# Antibody Fv variants against an HTH arsR-type domain-containing protein

Target, an HTH arsR-type domain-containing protein: MEVKTDAHKAYMIQKAQLIKAMAHPIRLCVLDELIQNGEKNVSQINDCMGVSQSNLSQHLSKLRDLGIVESTKLGNQIYYRCEREDVIAIVNVIMRGER

Starting Fv, with heavy chain (HC) and light chain (LC) each numbered sequentially: VH: EVQLVESGGGLVQPGGSLRLSCAASGLTLLDSIMRWVRQAPGKGLEWVSLISGPRNIKYADSVKGRFIISRHNSKNILYLQMNSLRAEDTAVYFCARQIERGALSVWGQGTAVTVSA VL: DIQLTQSPSFLSASVGDRVTITCRASQGINDYAAWYQQKPGRAPKLLIYAVSSLQSGVPSRFSGSGSGTVFTLTISSLQPEDFATYYCQQDLLSTWTFGQGTKLEIK

A model of the two together, with the target as the first chain:
């Protein structure tokens, strides 16, 4: 009972962190871009909200640190992709009817 | 429980066409990254196509321009339209769900396609 | 293209043996390595993803390791049901390829 209750608390904290990480205009725009169009490097994503590459990199680092997006380095470029079904489902629900 | 069931395989002449279907249950195709993978008789695995979003569709060079991947979101069915079929397209075709790092976590049983003159 | 070469292509071993299969990539693939088991007439089954992550429902005798261009699948104590063909796979930047396969037979 106590172990089950502690596991449930950890689970709810994890899910709340996911929602909190997505609750930002730049991060939502980036996630939708990656989900709809596939993997992109930083310069390709940089046009999403018209923000600086430095600002965009901070948001991408937050998403990556939380395991929401994946990144890989090829030469000088870092490419991002979003392959988590729970994230894809949440974004699709939020964007339903208005893209 | 997630289940994928392929259908639509069969015998076809070179130059012919077939449409494969993959019916999904226990997952929503709109929210999934899906692939077609094929295996020629006695051979290894070869990727064919990917769909992950309306503007993220990819094909192996060997099928590009001849095969078309699509999905019907409300029916929850994935399709592979195969045109201008060749003998080297003879294979069992699997649909599969992709997860992080490009791994395929769930596979259908496969449907056999034979292209023979 | 990123070429994946498995070694050995064929392996004969006894129940209870420790078995290691190696996958070599023609260039670095980060942690984008996965391993599959396929029995005759059946679909492949995911064993390991992200180099070392064990897929749900896969016995703990299976493990993965490696980095860079060399990756290994290890079966710590071979069981009769492990008789199959094994494939490695990578998907760095959607360049998606499989190794040629390793057929594991019981001696």

All structures, and every gain, loss or preservation of binding, were computed rather than measured.

## 1. HC S52N

HC S52N yielded a binder predicted to grip the target less firmly than the starting design, which remained the incumbent. In CDR-H2, HC Ser52 had only grazed target Ile35. Asparagine also brushed target Cys82 and Ile88, but HC Ile33 lost its packing against target Ile88, and two CDR-H3 backbone hydrogen bonds to target Glu83 disappeared. The larger side chain may have crowded its neighbours.

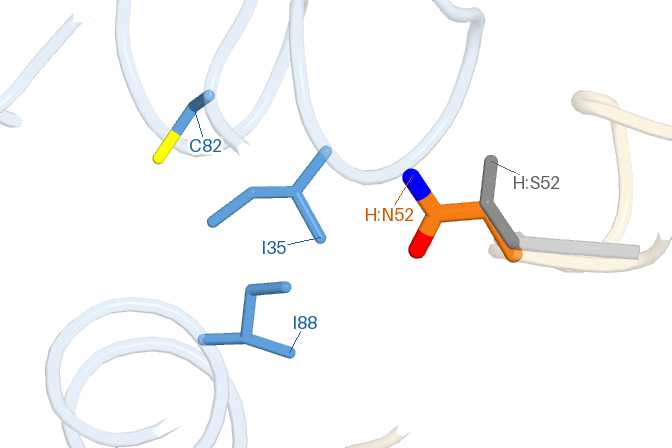
HC S52N, with the old side chain in gray, the new one in orange, and target Ile35, Cys82 and Ile88 in blue. Dashes in these pictures mark polar contacts in a single prediction; the text goes by what most predictions agree on, which may be fewer bonds.

## 2. HC S52K

The predicted interface for HC S52K was far worse than the incumbent's, and the variant was dropped. Serine had sat lightly against target Ile35, whereas the lysine variant could not be placed reliably. Together with the asparagine result, this suggested limited room at HC position 52.

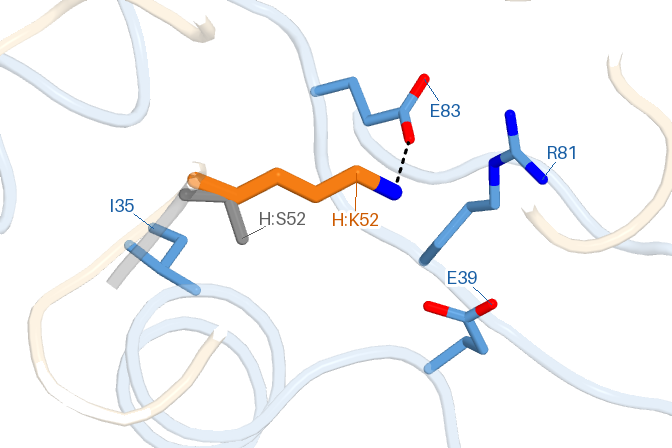
HC S52K with target Ile35, Glu39, Arg81 and Glu83.

## 3. LC S94D

With LC S94D, predicted affinity worsened sharply, and the incumbent stayed. LC Ser94, in CDR-L3, had hydrogen-bonded to target Glu39. No dependable pose emerged for the variant, but exchanging a hydroxyl donor for a carboxylate plausibly turned that bond into a repulsion.

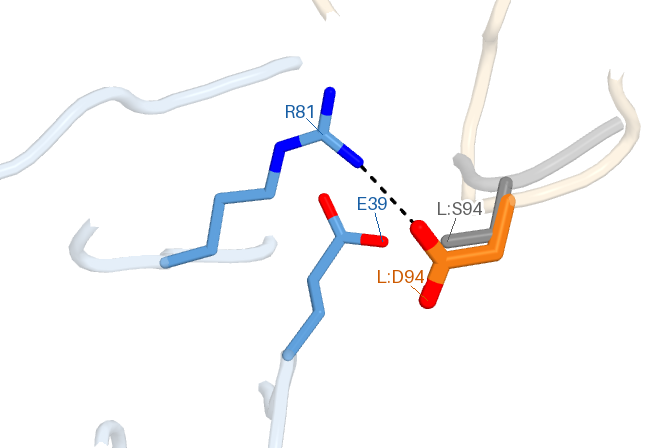
LC S94D with target Glu39 and Arg81.

## 4. HC P54Y

Computed affinity for HC P54Y showed an improvement, making this variant the incumbent. The CDR-H2 proline had simply rested against target Gln36. Tyrosine kept that packing, added a hydrogen bond from its backbone to the same residue, and reached target Gly97. Elsewhere, LC Ser94 gained a backbone hydrogen bond to target Glu39, while HC Arg55 came near the like-charged target Arg99. The benefit probably reflected tyrosine's reach and its backbone NH, which proline lacks.

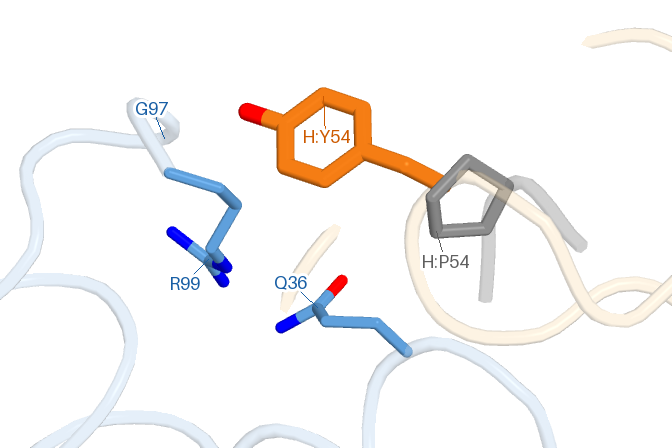
HC P54Y with target Gln36, Gly97 and Arg99.

## 5. HC R101K

HC R101K gave a binder expected to hold the target about as firmly as the incumbent, and was not adopted. Lysine preserved this CDR-H3 position's packing against target Glu70 and its backbone bond to target Glu83, but lost the salt bridge and backbone bond to Glu70. HC Arg55 also moved away from target Arg99, perhaps offsetting those losses.

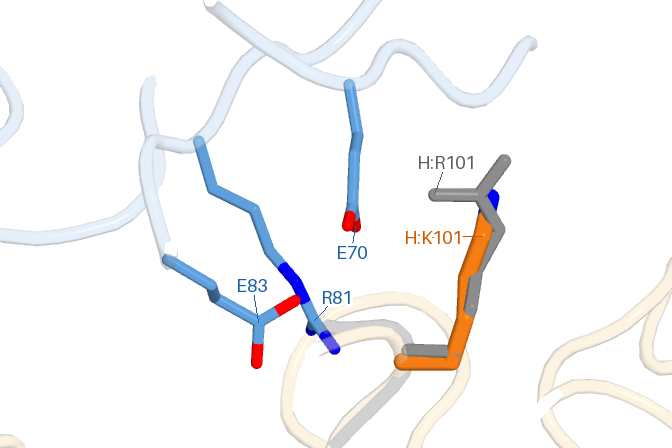
HC R101K with target Glu70, Arg81 and Glu83.

## 6. HC L30F/I99L/R101K and LC N30H

For HC L30F/I99L/R101K with LC N30H, the modelled interface was worse than that of the incumbent, which was retained. HC Phe30 still lay against target Asn92 but lacked leucine's backbone hydrogen bond to it. LC His30 gave up a faint contact with target Thr72, HC Leu99 stayed peripheral, and HC Lys101 kept a salt bridge to target Glu70. Since HC R101K had been neutral alone, the other replacements were likelier causes, though none was isolated.

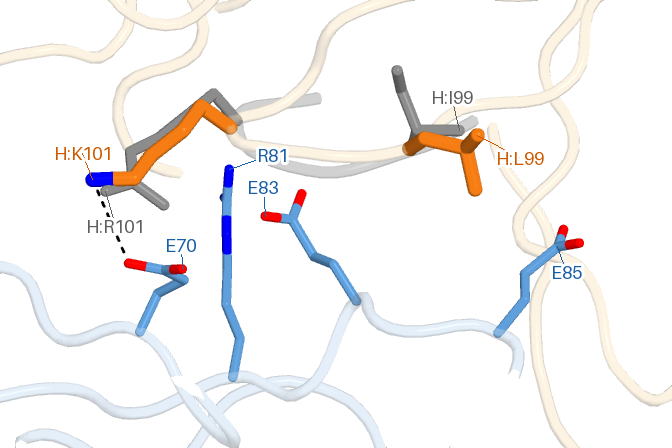
HC R101K/I99L with target Glu70, Arg81, Glu83 and Glu85.

## 7. HC S52G/R55Y/I99L

With HC S52G/R55Y/I99L, predicted affinity worsened, and the variant was set aside. HC Tyr55 kept the backbone pairing with target Gln36 but only packed against target Asn37, to which arginine had hydrogen-bonded. HC Gly52 lost serine's light contacts, and HC Leu99 changed little. New hydrogen bonds elsewhere, including HC Gly53 to target Ile35, did not compensate. The missing Asn37 bond or a more flexible CDR-H2 could have been responsible.

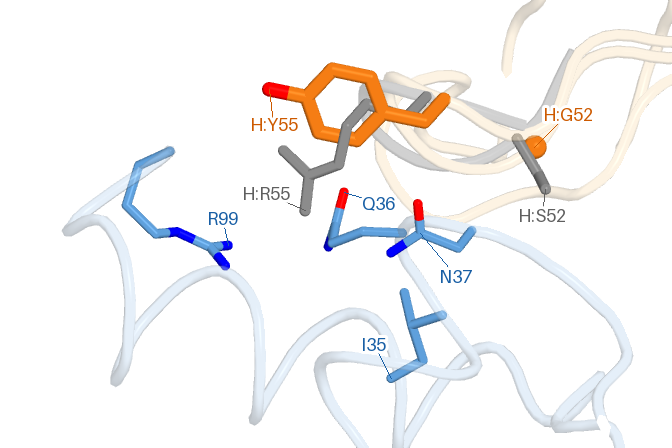
HC R55Y/S52G with target Ile35, Gln36, Asn37 and Arg99.

## 8. HC L27Y/R55Y/E100Q

Computed affinity for HC L27Y/R55Y/E100Q marked a decline from the incumbent, so nothing was carried forward. HC Tyr55 again lacked the hydrogen bond to target Asn37. HC Tyr27 lost a glancing contact with target Glu85, and HC Ser32 stopped bonding to that glutamate, although HC Gln100 gained packing against target Glu70. This second setback involving HC R55Y cast suspicion on it without isolating it.

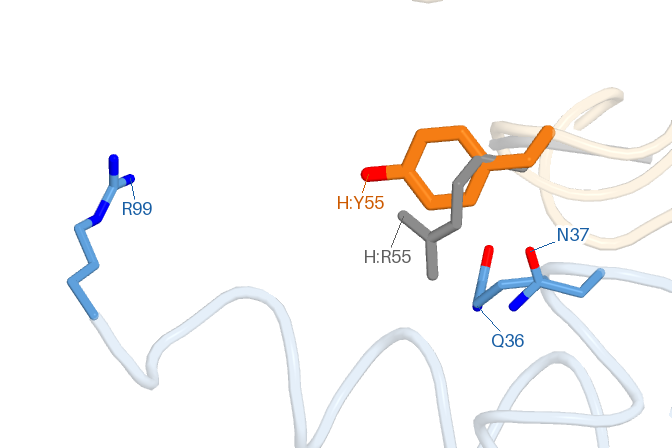
HC R55Y with target Gln36, Asn37 and Arg99.

## 9. HC E100R/R101K and LC N30Q/Y32F

HC E100R/R101K with LC N30Q/Y32F produced a binder predicted to grip more firmly, and it became the incumbent. HC Glu100 had hovered near the acidic target residues Glu70 and Glu83; arginine instead formed a salt bridge to Glu70, alongside that of HC Lys101. The longer LC Gln30 packed against target Thr72 and hydrogen-bonded to the backbone of target Lys73. LC Phe32 gave up tyrosine's hydrogen bonds to target Glu70 and Thr72 but lay against Thr72 and Arg81. Better charge matching and added reach were plausible explanations, although the four replacements shared the credit.

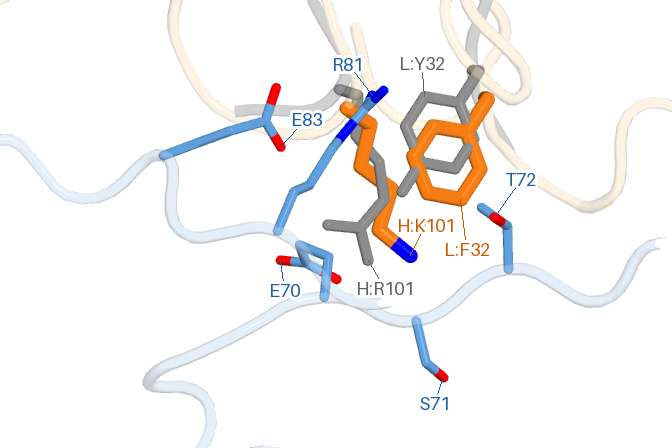
LC Y32F and HC R101K with target Glu70, Thr72, Arg81 and Glu83.

## 10. HC N56D/I99H and LC F32N

The interface predicted for HC N56D/I99H with LC F32N was far worse than the incumbent's, and the variant was discarded. Its binding geometry was uncertain, leaving only the old contacts as clues. HC Asn56 had paired with the backbone of target Gln36 and lain against Asn37 and Gly38, while HC Ile99 had hardly engaged. Removing the LC Phe32 ring from target Thr72 and Arg81, or adding a negative charge to CDR-H2, may have been costly.

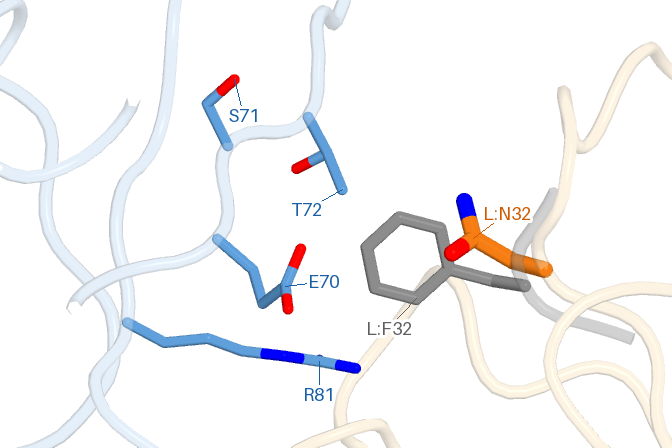
LC F32N, laid onto the earlier design's pose, with target Glu70, Ser71, Thr72 and Arg81.

## 11. HC D31N and LC T95R/W96L

With HC D31N and LC T95R/W96L, predicted affinity improved, and all three replacements entered the incumbent. In CDR-H1, HC Asn31 kept aspartate's contact with target Ala89 and hydrogen bond to Asn92, and added packing against Ile88. Neither LC position touched the target steadily before or after, yet neighbouring LC Ser94 gained hydrogen bonds to target Glu39 and Arg81. A neutral amide may have suited the nonpolar helix patch, or CDR-L3 may have settled differently.

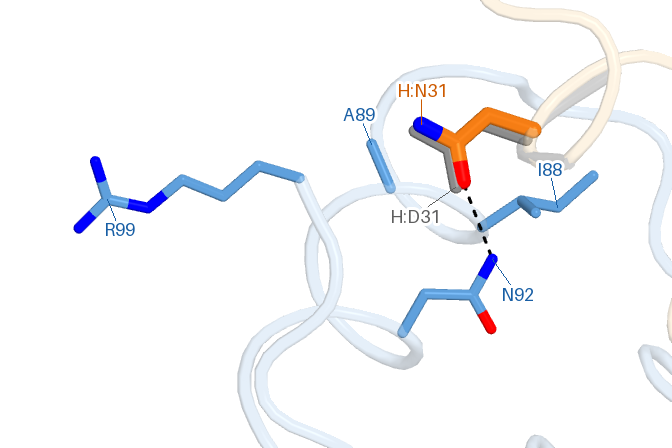
HC D31N with target Ile88, Ala89 and Asn92.

## 12. HC N31W/S32N/I99K

Modelled affinity for HC N31W/S32N/I99K fell below that of the incumbent, which stood. HC Trp31 still touched target Ala89 but lost the Ile88 packing and the Asn92 hydrogen bond. HC Asn32 preserved the bond to target Glu85, and HC Lys99 only skimmed target Glu83. The contacts pointed most toward the bulky tryptophan being a poor substitute for a small amide, though it was not tested alone.

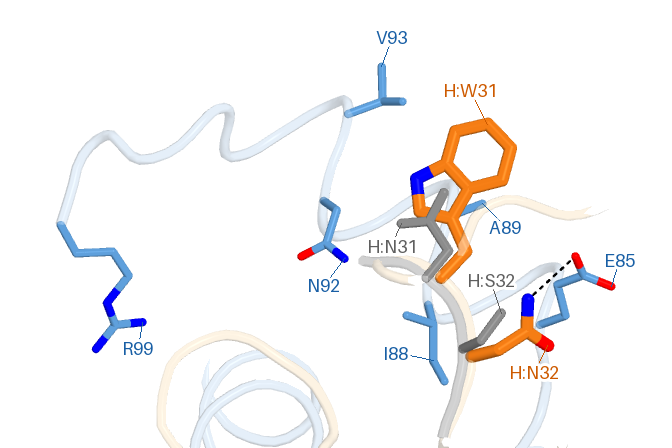
HC N31W/S32N with target Glu85, Ile88, Ala89 and Asn92.

## 13. HC R97N

HC R97N yielded a binder predicted to grip about as firmly as the incumbent, so arginine stayed. At the base of CDR-H3, HC Arg97 had formed a salt bridge with target Glu85, whereas asparagine made no lasting contact. The bridge apparently contributed little, perhaps because the cost of desolvating both charges offset their attraction.

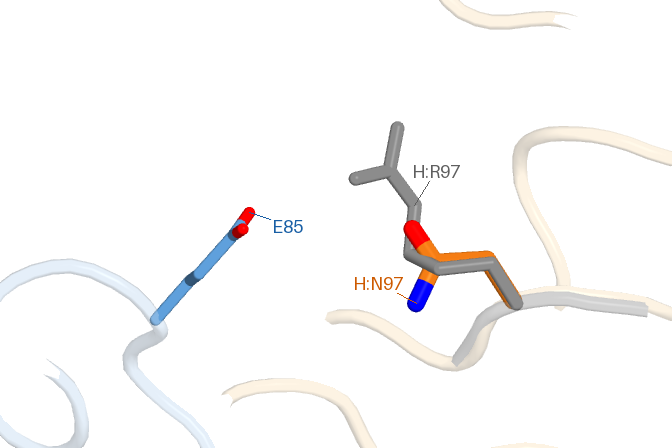
HC R97N with target Glu85.

## 14. LC L93F

The computed interface for LC L93F was roughly equal to the incumbent's, and the replacement was not kept. The CDR-L3 leucine had nestled against target Glu39, Leu74 and Tyr79, while phenylalanine lay along Thr72, Lys73 and Leu74. One set of packing contacts seemed to have been traded for another of similar worth.

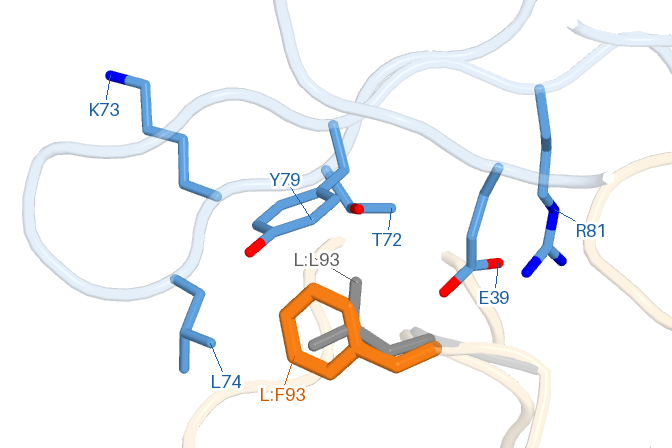
LC L93F with target Glu39, Thr72, Lys73, Leu74 and Tyr79.

## 15. HC I99L

With HC I99L, predicted affinity was maintained, leaving the incumbent unchanged. Both isomers merely grazed target Glu83 from CDR-H3. This suggested that the replacement had been a bystander in variants 6 and 7.

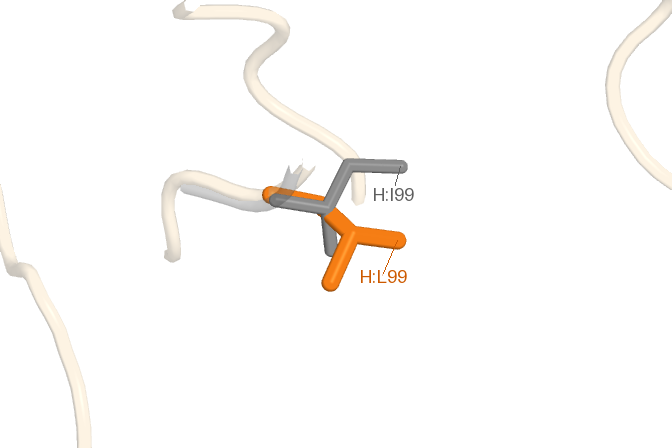
HC I99L, with no target residue close enough to be drawn.

## 16. HC L30I

Expected affinity for HC L30I showed no real departure from the incumbent, and leucine was retained. This CDR-H1 residue had leaned on target Glu98; isoleucine instead made a backbone hydrogen bond to target Asn92. The exchange appeared to be about even.

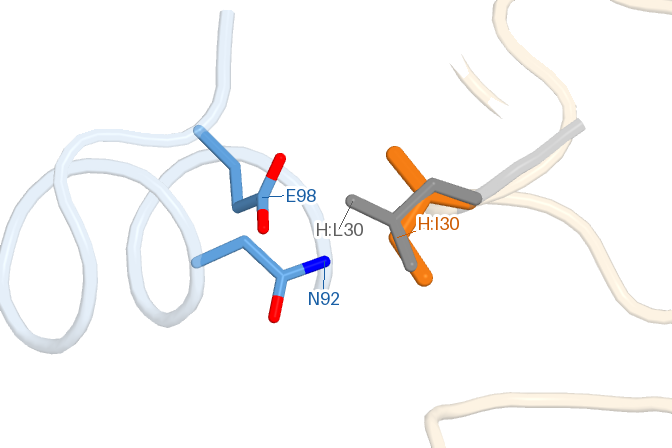
HC L30I with target Asn92 and Glu98.

## 17. HC S32Y/S52G/Y54E and LC D91F

HC S32Y/S52G/Y54E with LC D91F gave a binder predicted to hold less firmly than the incumbent, and was rejected. HC Glu54 kept backbone bonding to target Gln36 but lost the ring's packing against Gln36, Arg96 and Glu98, along with the hydrogen bond to Glu98. HC Tyr32 touched target Glu85 without bonding to it, and HC Gly52 made no persistent contact. LC Phe91 removed a like charge near target Glu83 but sacrificed the salt bridge and backbone bond to target Arg81. Any of these losses could have contributed.

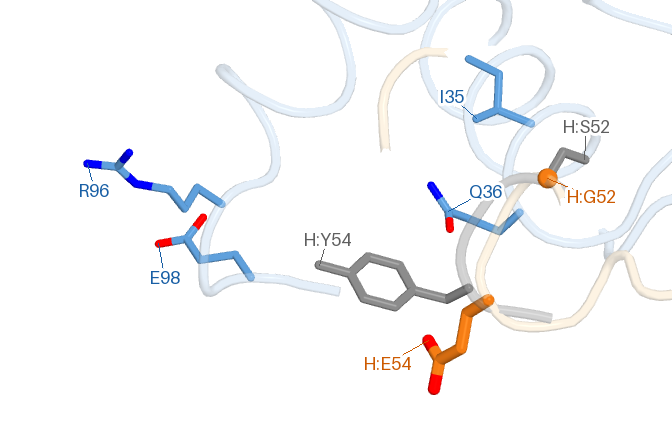
HC Y54E/S52G with target Ile35, Gln36, Arg96 and Glu98.

## 18. HC L30F/S32G/I99L and LC D91Y

For HC L30F/S32G/I99L with LC D91Y, the predicted interface was far worse, and the incumbent held. HC Phe30 moved from target Glu98 to Asn92, HC Leu99 remained marginal, and HC Gly32 lost the hydrogen bond to target Glu85. LC Tyr91 scarcely met target Arg81, where aspartate had formed a salt bridge, and LC Ser94 also lost its bond to that arginine. As in variant 17, losing polar anchors at HC position 32 and LC position 91 was a plausible cause, but their effects could not be separated.

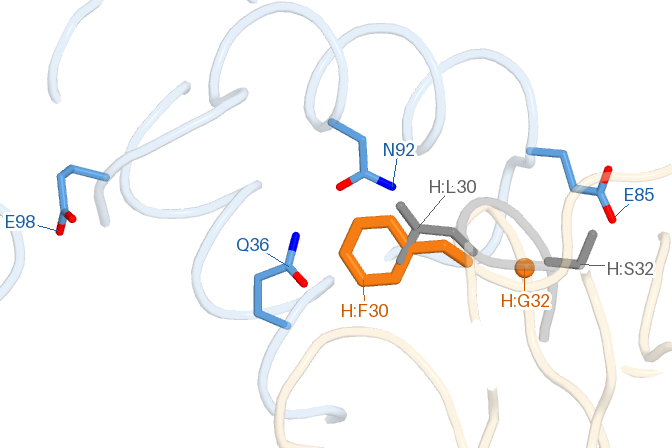
HC L30F/S32G with target Gln36, Glu85, Asn92 and Glu98.

## Final design and target preferences

The best design was variant 11, carrying HC D31N/P54Y/E100R/R101K and LC N30Q/Y32F/T95R/W96L. Its interface was modelled with confidence, and it was predicted to bind far better than the starting Fv.

Final sequence: VH: EVQLVESGGGLVQPGGSLRLSCAASGLTLLNSIMRWVRQAPGKGLEWVSLISGYRNIKYADSVKGRFIISRHNSKNILYLQMNSLRAEDTAVYFCARQIRKGALSVWGQGTAVTVSA VL: DIQLTQSPSFLSASVGDRVTITCRASQGIQDFAAWYQQKPGRAPKLLIYAVSSLQSGVPSRFSGSGSGTVFTLTISSLQPEDFATYYCQQDLLSRLTFGQGTKLEIK

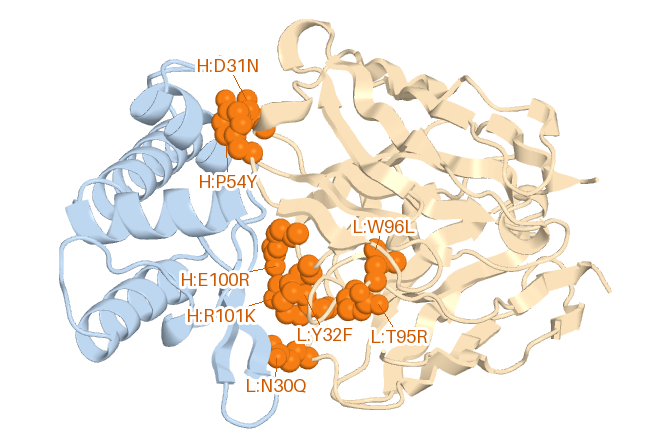
The whole final complex, with the target pale blue, the binder pale orange, and side chains that differ from the start as orange spheres.

The predictions favored a CDR-H2 whose backbone bonded to target Gln36, with tyrosine at HC 54, the only replacement shown to help alone. Beside it, the best design kept a small serine at HC 52, and HC Arg55 and Asn56 against target Asn37. Target Glu70 was best matched by positive side chains at HC 100 and 101, while HC Gln98 and the CDR-H3 backbone bonded to target Glu83. Compact polar residues at HC 31 and 32 served target Asn92 and Glu85.

On the LC, the favored arrangement placed Gln30 and an aromatic residue at position 32 against target Thr72, Asp91 opposite target Arg81, a hydrophobic residue at position 93 against target Leu74, and the Ser94 hydroxyl beside target Glu39. Conservative replacements at HC 30, HC 99 and LC 93 made little predicted difference, as did removing the HC Arg97 salt bridge.

The predictions argued most clearly against larger residues at HC 52 and aspartate at LC 94. Less certainly, because these appeared only in combinations, they disfavored aromatics at HC 30, HC 31, HC 55 and LC 91, glycine at HC 32 or 52, and removal of the ring at HC 54 or LC 32.